Changing an antibody against an anti-sigma factor antagonist, one candidate at a time

Target, an anti-sigma factor antagonist from Deferribacter (the sequence may be one domain of it): MDILRKEENGIITFKVNSLRIDASVVGELKDVVVKDIVEGAKIILDLNNVEYMDSTSLSVLVFFYKEAKQKGAIFKIVTNNDKVLSIFITTGLIRALEIVKDYDEAVKEILEGS
Starting antibody, heavy and light variable chains, each numbered sequentially: VH: EVQLQQSGPELVKPGASVKISCKASGYTFTSRSMNWVKQSPEKSLEWIGEMNQKLNIITYNQNFKAKATLTVDQSSSTAYMQLKSLTSEDSAVYYCARNYRSLSGGTYYGMDVWGTGTTVTVSS VL: DIQMTQSPASLSASVGATVTITCRTSENVFEFLAWYQQRQGKSPQLLVYAADDLADGVPSRFSGSGSGTQYSLKINSLQSEDVARYYCQHFLGPVVTFGGGTQLEIK

Backbone model:
Amino acid sequence: MDILRKEENGIITFKVNSLRIDASVVGELKDVVVKDIVEGAKIILDLNNVEYMDSTSLSVLVFFYKEAKQKGAIFKIVTNNDKVLSIFITTGLIRALEIVKDYDEAVKEILEGS
Amino acid sequence: EVQLQQSGPELVKPGASVKISCKASGYTFTSRSMNWVKQSPEKSLEWIGEMNQKLNIITYNQNFKAKATLTVDQSSSTAYMQLKSLTSEDSAVYYCARNYRSLSGGTYYGMDVWGTGTTVTVSS
Amino acid sequence: DIQMTQSPASLSASVGATVTITCRTSENVFEFLAWYQQRQGKSPQLLVYAADDLADGVPSRFSGSGSGTQYSLKINSLQSEDVARYYCQHFLGPVVTFGGGTQLEIK
Repeated sequence: MDILRKEENGIITFKVNSLRIDASVVGELKDVVVKDIVEGAKIILDLNNVEYMDSTSLSVLVFFYKEAKQKGAIFKIVTNNDKVLSIFITTGLIRALEIVKDYDEAVKEILEGS
Repeated sequence: EVQLQQSGPELVKPGASVKISCKASGYTFTSRSMNWVKQSPEKSLEWIGEMNQKLNIITYNQNFKAKATLTVDQSSSTAYMQLKSLTSEDSAVYYCARNYRSLSGGTYYGMDVWGTGTTVTVSS
Repeated sequence: DIQMTQSPASLSASVGATVTITCRTSENVFEFLAWYQQRQGKSPQLLVYAADDLADGVPSRFSGSGSGTQYSLKINSLQSEDVARYYCQHFLGPVVTFGGGTQLEIK
């Protein structure tokens, strides 16, 4: 799984460059991202290249949310992919997770504190 | 102060339609989703649907898909719900309620602000 | 759809008592559960979000708890102004569901 990490303006972005996230690879995603979920962290998980996530892999997104909540960190998910958005709607994670369609909008929200 | 001001009570005949308004003030209207909830005379609460303006997604409870239509007018910061083909079973108090999420930690607050309620009475 | 069972449907207790209202869900809702208070003739008001976080301005005698499929609202040192109807709500799944409600009275 190709995961690109960058840090800019105090925001850490993980971009997943895979079409699919499933149980076979989600452990790698968890291990890479969780290291940066520290107190006051500002995290964006960019899933714009992702077209599919299975129900097993979705539990890792809930784990990131709970870790961020516990640490007082910001955790946003960026995607404009209708297939992934439909999965979030069907599972109800659309309400539980903070999802933003546009990467630049997510950055702006974090920097402006809205 | 965040407020959701709903339109006044409606007394209508069976088969009619009504359009209930919910005017928001005190926050950026487009940054939060709006729910609609029915409260029966027996006090049960039923979720009707949600307009998520940030994601441009409307979700309906399947029991209300043929009954309710959710719309917004962003320029007036007003959400609307139209109810059609009214029967006595539609007599209820209807609420709008916004969802809220804090930026800090992304904590989801649920329906933190509820509207004033709109009583719809469908006479026989 | 995720089903909710709220209990009891009604309860009566003395001022100063401790009461507990429960919600059970058919599936794990990952603590995405809220509690609301509705006083007679008023709109519902948020009491607890994220299963155990108190909303601003809510007295500390209220507390939420639970995880997985079982959640509780506890009211310590019951006051006369706590007479209301209480609802739980989950936010997971395509359909948002409320509990059946609990009417609380003072004896």

Every structure and outcome here is computed, not measured, so real binding may turn out differently.

1. What happens with arginine in place of heavy Ser31, in CDR-H1, and histidine in place of heavy Arg101, in CDR-H3? Ser31 makes no lasting contact with the target. Arg101 hydrogen-bonds through its side chain to the backbone of target Arg95 and Leu97, and rests against Glu98.
Prediction: the candidate ranks better than the parent sequence, and both changes carry forward. Arg31 forms salt bridges with target Glu105 and Glu112, though Lys108 lies close by with the same charge. His101 keeps the bond to the Arg95 backbone and packs against Ala96 and Glu98. A likely reason is the new charge pairing at position 31, but the two changes are not separated.

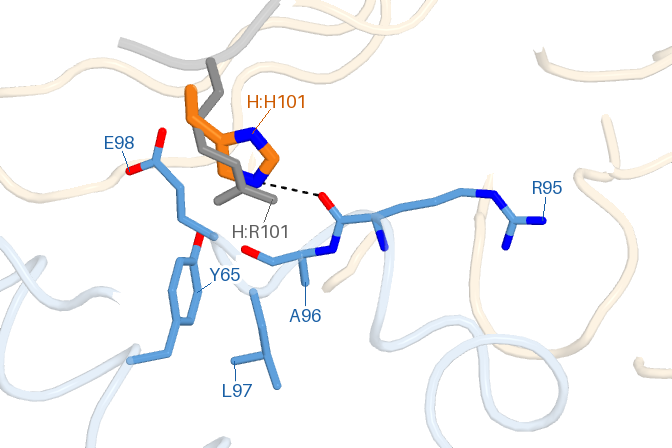
Histidine (orange) in place of heavy Arg101 (gray), with target Tyr65, Arg95, Ala96, Leu97 and Glu98 in blue. Throughout, dashed lines are the polar contacts of just the one model drawn; the discussion ignores those that don't recur across predictions.

2. What if serine returns in place of heavy Arg31, arginine returns in place of heavy His101, and arginine also goes in place of heavy Lys54, in CDR-H2? Lys54 forms salt bridges with target Glu98 and Glu109 and packs against Val100, with Lys76 nearby. Arg31 and His101 hold the contacts just described.
Prediction: this candidate ranks far worse, so the parent sequence stays. Arg54 keeps both salt bridges but loses the packing on Val100. Ser31 again touches nothing lasting, while Arg101 bonds to the target backbone and pairs with Glu98. Because the other two changes only restore the starting residues, Arg54 is probably part of the problem: the same charge does not make it equivalent to lysine.

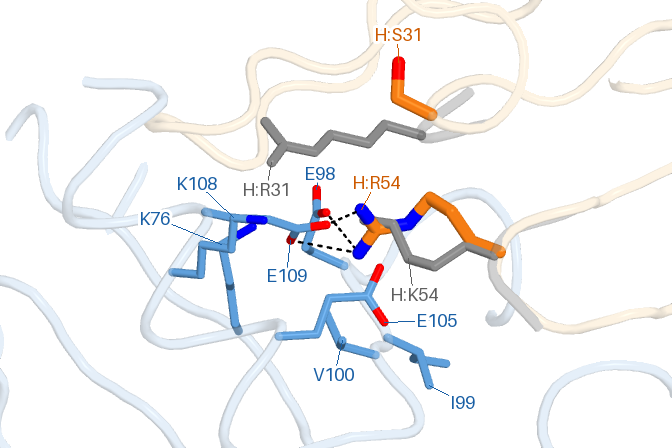
Arginine in place of heavy Lys54 and serine in place of heavy Arg31, with target Lys76, Glu98, Ile99, Val100, Glu105, Lys108 and Glu109.

3. How does the interface respond to valine in place of heavy Arg31, methionine in place of light Leu92 and glutamate in place of light Pro94? Arg31 has its salt bridges to target Glu105 and Glu112. In CDR-L3, Leu92 only grazes Thr91 and Leu93, and Pro94 offers a backbone hydrogen bond to Arg95.
Prediction: predicted binding is improved, and all three changes carry forward. Val31 makes no lasting contact, so the arginine's salt bridges are given up. Met92 now packs against Leu93. Glu94 keeps the bond to Arg95, pairs backbone to backbone with Thr90, and rests on Ile89 and Thr90. The added light-chain contacts plausibly outweigh the loss at heavy 31.

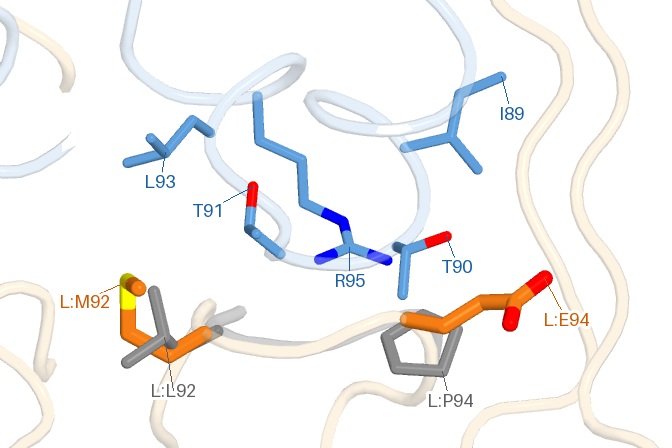
Glutamate in place of light Pro94 and methionine in place of light Leu92, with target Ile89, Thr90, Thr91, Leu93 and Arg95.

4. What follows from isoleucine in place of heavy Glu50, proline in place of heavy Leu103 and aspartate in place of light Gly93? Glu50, in CDR-H2, forms a salt bridge with target Arg95. Leu103, in CDR-H3, has no lasting contact. Gly93, in CDR-L3, pairs backbone to backbone with Thr91 and also bonds to Arg95 through its backbone.
Prediction: the modelled interface deteriorates sharply, and the parent sequence stays. Ile50 packs against Arg95 but cannot pair with its charge. Asp93 keeps the bond to Arg95 and loses the pairing with Thr91. Pro103 touches nothing lasting. The lost salt bridge is a reasonable suspect, though this candidate cannot separate it from the change at light 93.

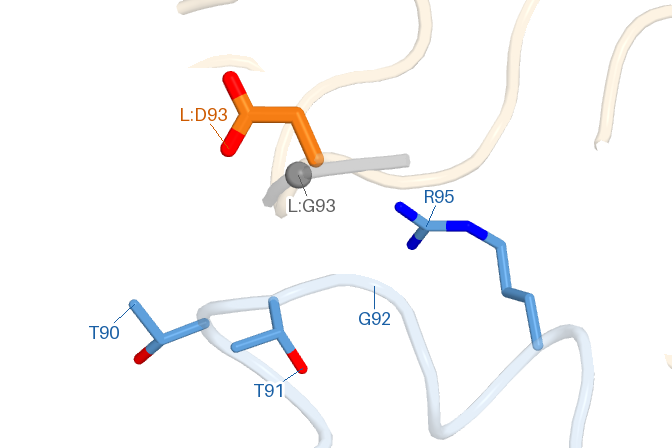
Aspartate in place of light Gly93, with target Thr90, Thr91, Gly92 and Arg95.

5. Can the antibody take serine in place of heavy His101, leucine in place of heavy Gly105 and asparagine in place of light Asp53? His101 bonds to the target backbone at Arg95 and Ala96 and packs against Ala96 and Glu98. Gly105, also in CDR-H3, lightly brushes Ala73 and Ile74. Asp53, in CDR-L2, forms a salt bridge with Lys69.
Prediction: predicted binding is greatly reduced, and none of the changes is kept. Ser101 makes no lasting contact, Leu105 packs against Gly72, and Asn53 only skims Lys69. Heavy Tyr108 also loses its backbone bond to Tyr65 and its packing on Ala96. Neutral asparagine cannot form aspartate's salt bridge, which may contribute alongside the loss of the histidine.

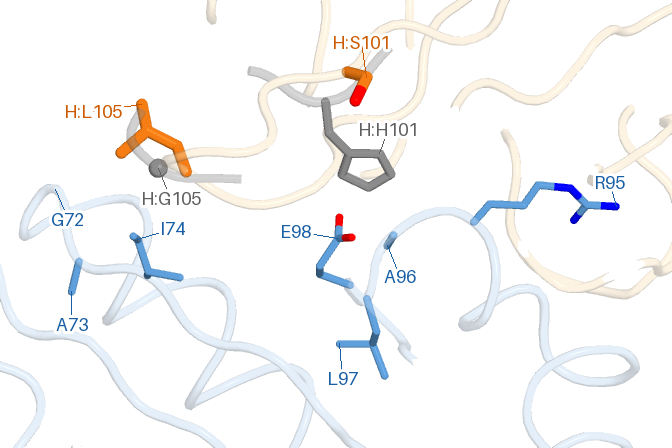
Serine in place of heavy His101 and leucine in place of heavy Gly105, with target Gly72, Ala73, Ile74, Arg95, Ala96, Leu97 and Glu98.

6. What do tyrosine in place of light Phe30 and leucine in place of light Phe91 do? Phe30, in CDR-L1, holds a backbone hydrogen bond to target Lys66. Phe91, in CDR-L3, packs against Arg95 and bonds to it through its backbone.
Prediction: predicted binding is essentially unchanged, so the parent sequence stays. Tyr30 keeps the bond to Lys66, while Leu91 has only slight contact with Gly92 and Arg95. The contacts do not explain why this loss costs so little.

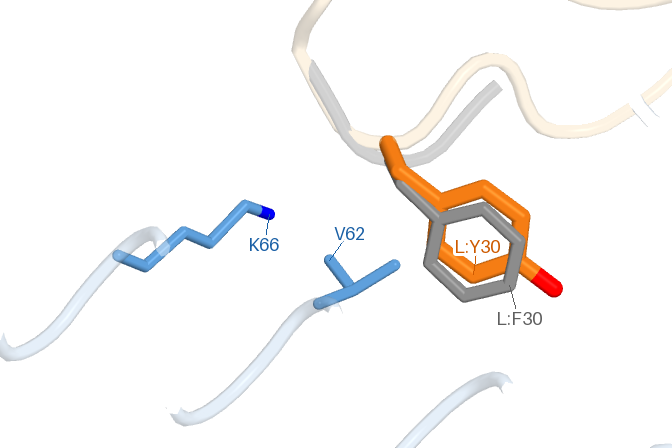
Tyrosine in place of light Phe30, with target Val62 and Lys66.

7. What becomes of the site with glutamine in place of heavy Leu55 and phenylalanine in place of light Gly93? Leu55, in CDR-H2, packs against target Ile94, Ile99 and Lys101 and adds a backbone bond to Lys101. Gly93 has its backbone bonds to Thr91 and Arg95.
Prediction: this candidate ranks far lower, and the parent sequence stays. The model does not settle on a reliable placement for either new residue, so there are no new contacts to interpret. Polar glutamine is probably a poor match for the greasy surface of the two isoleucines, but the bulky change at light 93 could matter as much.

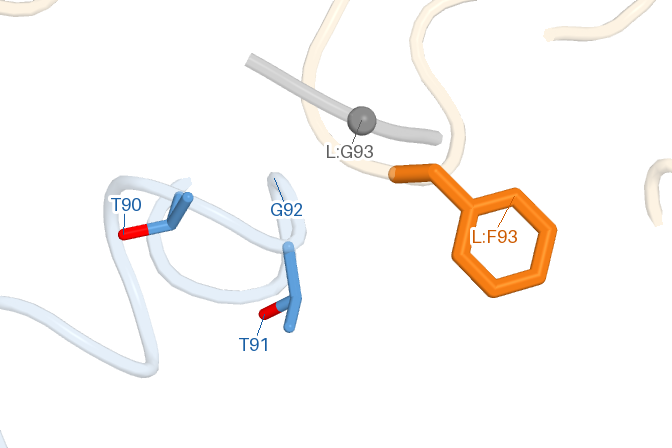
Phenylalanine in place of light Gly93, with target Thr90, Thr91 and Gly92.

8. What is the effect of isoleucine in place of heavy Gly106, leucine in place of light Gly93 and lysine in place of light Glu94? Gly106, in CDR-H3, touches target Tyr65 and Glu98 only slightly. Gly93 pairs with Thr91 and bonds to Arg95. Glu94 rests on Ile89 and Thr90, with backbone bonds to Thr90 and Arg95.
Prediction: the candidate ranks far worse, leaving the parent sequence in place. Ile106 gains a backbone bond to Tyr65 and packs against Ala68, Lys69, Gly72, Ala73 and Ile74. Lys94 retains every contact of Glu94. Leu93 keeps the Arg95 bond but loses the pairing with Thr91, and heavy Tyr108 no longer packs on Ala96. That lost pairing may weigh more than the extra packing, though the changes are not separated.

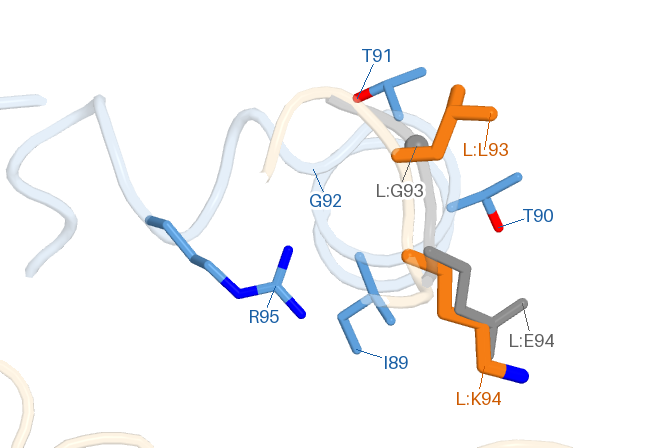
Lysine in place of light Glu94 and leucine in place of light Gly93, with target Ile89, Thr90, Thr91, Gly92 and Arg95.

9. How does the antibody fare with threonine in place of heavy Gly106, methionine in place of light Phe30 and aspartate in place of light Phe91? Gly106 has its slight touch on target Tyr65 and Glu98, Phe30 its backbone bond to Lys66, and Phe91 its packing and backbone bond at Arg95.
Prediction: the modelled interface improves, and all three changes carry forward. Thr106 packs against Tyr65, and its side chain bonds to the backbone of Ala73 and Phe75. Met30 keeps the Lys66 bond and adds packing on Val62. Asp91 keeps its backbone bond and gains a salt bridge with Arg95. Opposite charges at light 91 are a likely contributor, with the other two changes sharing any credit.

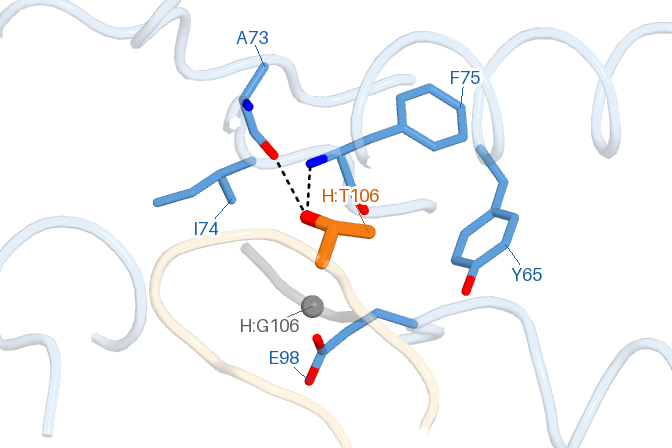
Threonine in place of heavy Gly106, with target Tyr65, Ala73, Ile74, Phe75 and Glu98.

10. What changes with arginine in place of heavy Val31, valine in place of heavy Ile57 and arginine in place of heavy Ser104? Val31 has no lasting contact. Ile57, in CDR-H2, packs against target Ile89, and Ser104, in CDR-H3, just brushes Ile74.
Prediction: the candidate ranks about level with the parent sequence, which stays. Arg31 forms a salt bridge with Glu112, Val57 packs against Ile89 and Ile94, and Arg104 touches nothing lasting. Elsewhere, heavy Lys54 loses its salt bridge with Glu98 and light Met92 its packing on Leu93. These gains and losses may roughly cancel.

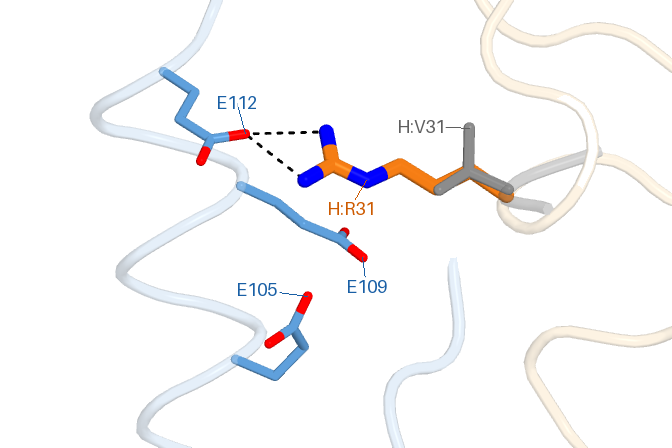
Arginine in place of heavy Val31, with target Glu105, Glu109 and Glu112.

11. Does anything shift with valine in place of heavy Ile57, lysine in place of heavy Gly105 and threonine in place of light Val95? Ile57 packs against target Ile89, Gly105 grazes Ala73, and Val95, in CDR-L3, has no lasting contact.
Prediction: predicted binding is unchanged within the model's resolution, and the parent sequence stays. Val57 reaches Ile89 and Ile94, Lys105 skims Ala73 and Ile74, and Thr95 lightly meets Arg95. Isoleucine and valine are both greasy, which probably explains the easy exchange at position 57.

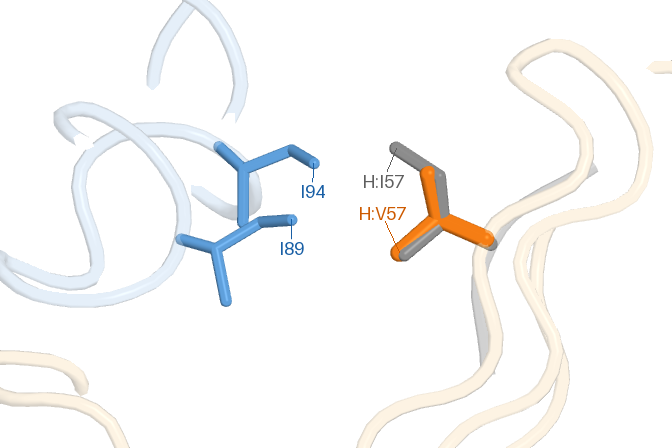
Valine in place of heavy Ile57, with target Ile89 and Ile94, in the candidate that also changes light Val95.

12. And with only valine in place of heavy Ile57 and lysine in place of heavy Gly105, leaving light Val95 alone? The old residues have the same contacts as before: Ile57 on target Ile89, Gly105 lightly on Ala73.
Prediction: again there is no clear difference from the parent sequence, which stays. Val57 packs against Ile89 and Ile94, and Lys105 has only slight contact with Ala73 and Ile74. Set beside the previous candidate, this suggests that threonine at light 95 matters little, as expected for a residue with so little contact.

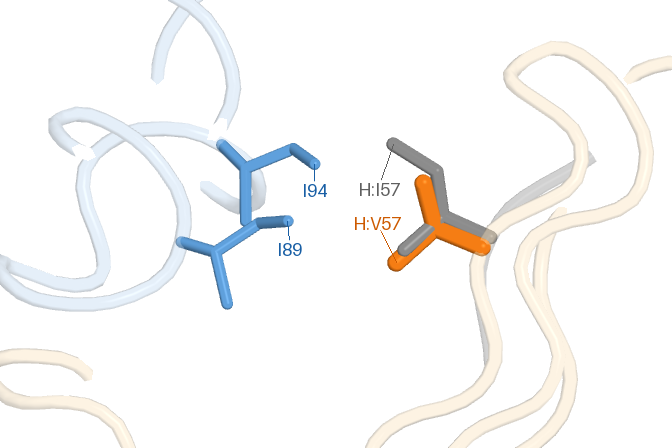
Valine in place of heavy Ile57, with target Ile89 and Ile94, in the candidate that otherwise changes only heavy Gly105.

13. What if arginine in place of heavy Val31 joins valine in place of heavy Ile57 and lysine in place of heavy Gly105? Val31 has no lasting contact; Ile57 and Gly105 meet target Ile89 and Ala73 as before.
Prediction: the ranking hardly moves, and the parent sequence stays. Arg31 forms a salt bridge with Glu112, while Val57 and Lys105 repeat their earlier contacts. Compared with the previous candidate, the added arginine brings no clear gain, so this salt bridge is probably worth little here.

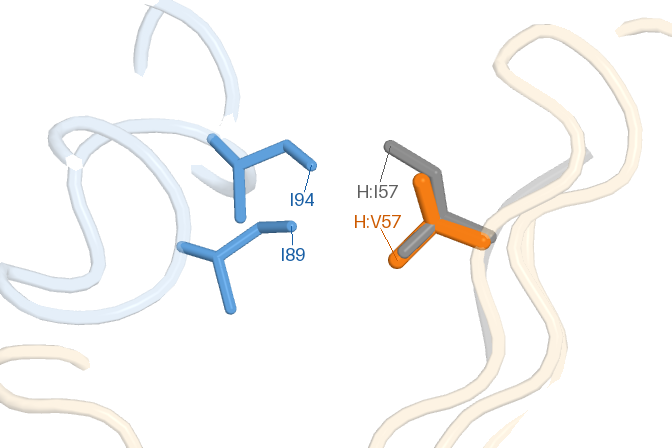
Valine in place of heavy Ile57, with target Ile89 and Ile94, in the candidate that also changes heavy Val31.

14. What is the result of phenylalanine in place of heavy Leu55, glycine in place of light Phe32 and asparagine in place of light Gly93? Leu55 packs against target Ile94, Ile99 and Lys101 and bonds to Lys101 through its backbone. Phe32, in CDR-L1, packs against Val62, Tyr65 and Ala96. Gly93 has its two backbone partners, Thr91 and Arg95.
Prediction: predicted binding falls steeply, and the parent sequence stays. Phe55 keeps the packing and adds Leu85, but loses the backbone bond. Gly32 has no lasting contact, whereas Asn93 keeps both backbone partners. Glycine has no side chain to fill the space phenylalanine occupied, a likely but unisolated cause.

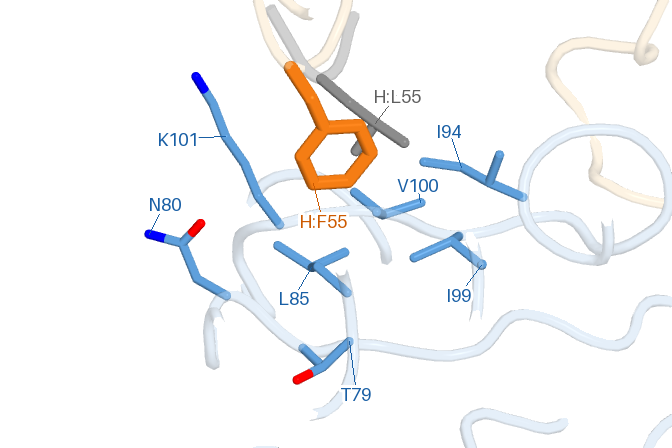
Phenylalanine in place of heavy Leu55, with target Thr79, Asn80, Leu85, Ile94, Ile99, Val100 and Lys101.

15. What about glycine in place of heavy Lys54, alanine in place of heavy Ser102 and aspartate in place of heavy Ser104? Lys54 pairs with target Glu98 and Glu109 and packs against Val100. In CDR-H3, Ser102 has no lasting contact and Ser104 only brushes Ile74.
Prediction: this candidate ranks far below the parent sequence, which stays. Gly54 touches nothing lasting, Ala102 is as free of contact as the serine, and Asp104 still just brushes Ile74. Heavy Thr106 also loses its bond to the Ala73 backbone. Losing the lysine's positive charge beside two glutamates is the leading suspect, though not an isolated one.

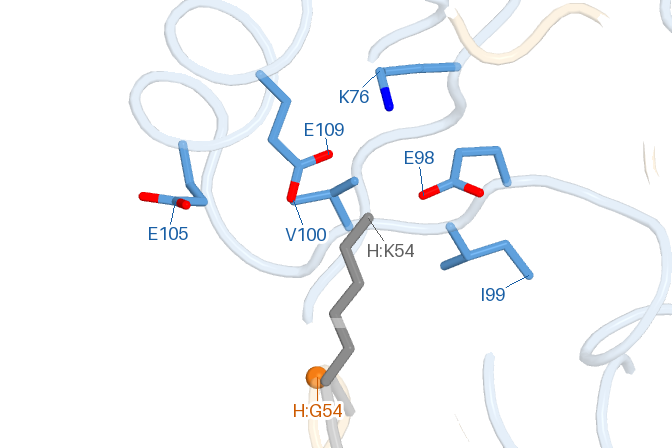
Glycine in place of heavy Lys54, with target Lys76, Glu98, Ile99, Val100, Glu105 and Glu109.

16. What do glutamate in place of light Asp91 and proline in place of light Gly93 do together? Asp91 has a salt bridge and a backbone bond to target Arg95. Gly93 pairs with Thr91 and bonds to Arg95.
Prediction: the modelled interface deteriorates badly, and neither change is kept. Glu91 keeps the backbone bond and packs against Arg95, but the salt bridge is gone. Pro93 still bonds to Arg95 but loses the pairing with Thr91. Heavy His101 also gives up its bond to the Ala96 backbone. Lost polar contacts at both light-chain positions probably contribute, in proportions this candidate cannot show.

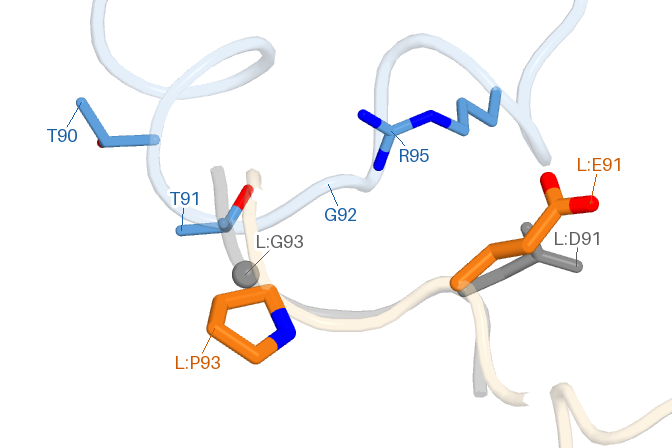
Proline in place of light Gly93 and glutamate in place of light Asp91, with target Thr90, Thr91, Gly92 and Arg95.

The best-ranked design overall is candidate 9, predicted to be far better than the starting antibody. It carries valine at heavy 31, histidine at heavy 101, threonine at heavy 106, and methionine, aspartate, methionine and glutamate at light 30, 91, 92 and 94.
Best-ranked antibody, heavy and light chains: VH: EVQLQQSGPELVKPGASVKISCKASGYTFTVRSMNWVKQSPEKSLEWIGEMNQKLNIITYNQNFKAKATLTVDQSSSTAYMQLKSLTSEDSAVYYCARNYHSLSGTTYYGMDVWGTGTTVTVSS VL: DIQMTQSPASLSASVGATVTITCRTSENVMEFLAWYQQRQGKSPQLLVYAADDLADGVPSRFSGSGSGTQYSLKINSLQSEDVARYYCQHDMGEVVTFGGGTQLEIK

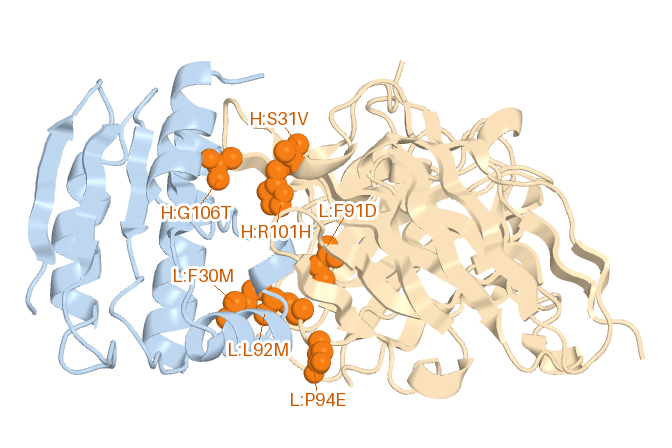
The whole final complex, target pale blue and antibody pale orange, with the side chains that differ from the start as orange spheres.

What does this target want from a binder? The predictions favor negative charge facing target Arg95, from heavy Glu50 and light Asp91, and facing Lys66 and Lys69, from light Glu31 and Asp53. They favor lysine at heavy 54, near Glu98 and Glu109; both arginine and glycine there come with large losses. Heavy 55 seems to need a greasy side chain of leucine's size, since glutamine and phenylalanine both appear in far weaker candidates. Heavy 57 accepts isoleucine or valine, and light Phe32 fills a greasy patch at Val62, Tyr65 and Ala96. Histidine at heavy 101 and threonine at heavy 106 suit the polar backbone around them.

Light 93 is best left as glycine: aspartate, phenylalanine, leucine, asparagine and proline all occur in candidates that rank far worse, though always with other changes. Heavy 31 is forgiving, and extra charge there brings no dependable gain. The main things to avoid are trading away buried charge pairs, putting polar groups against the isoleucines, and counting added contacts as if they guaranteed better binding.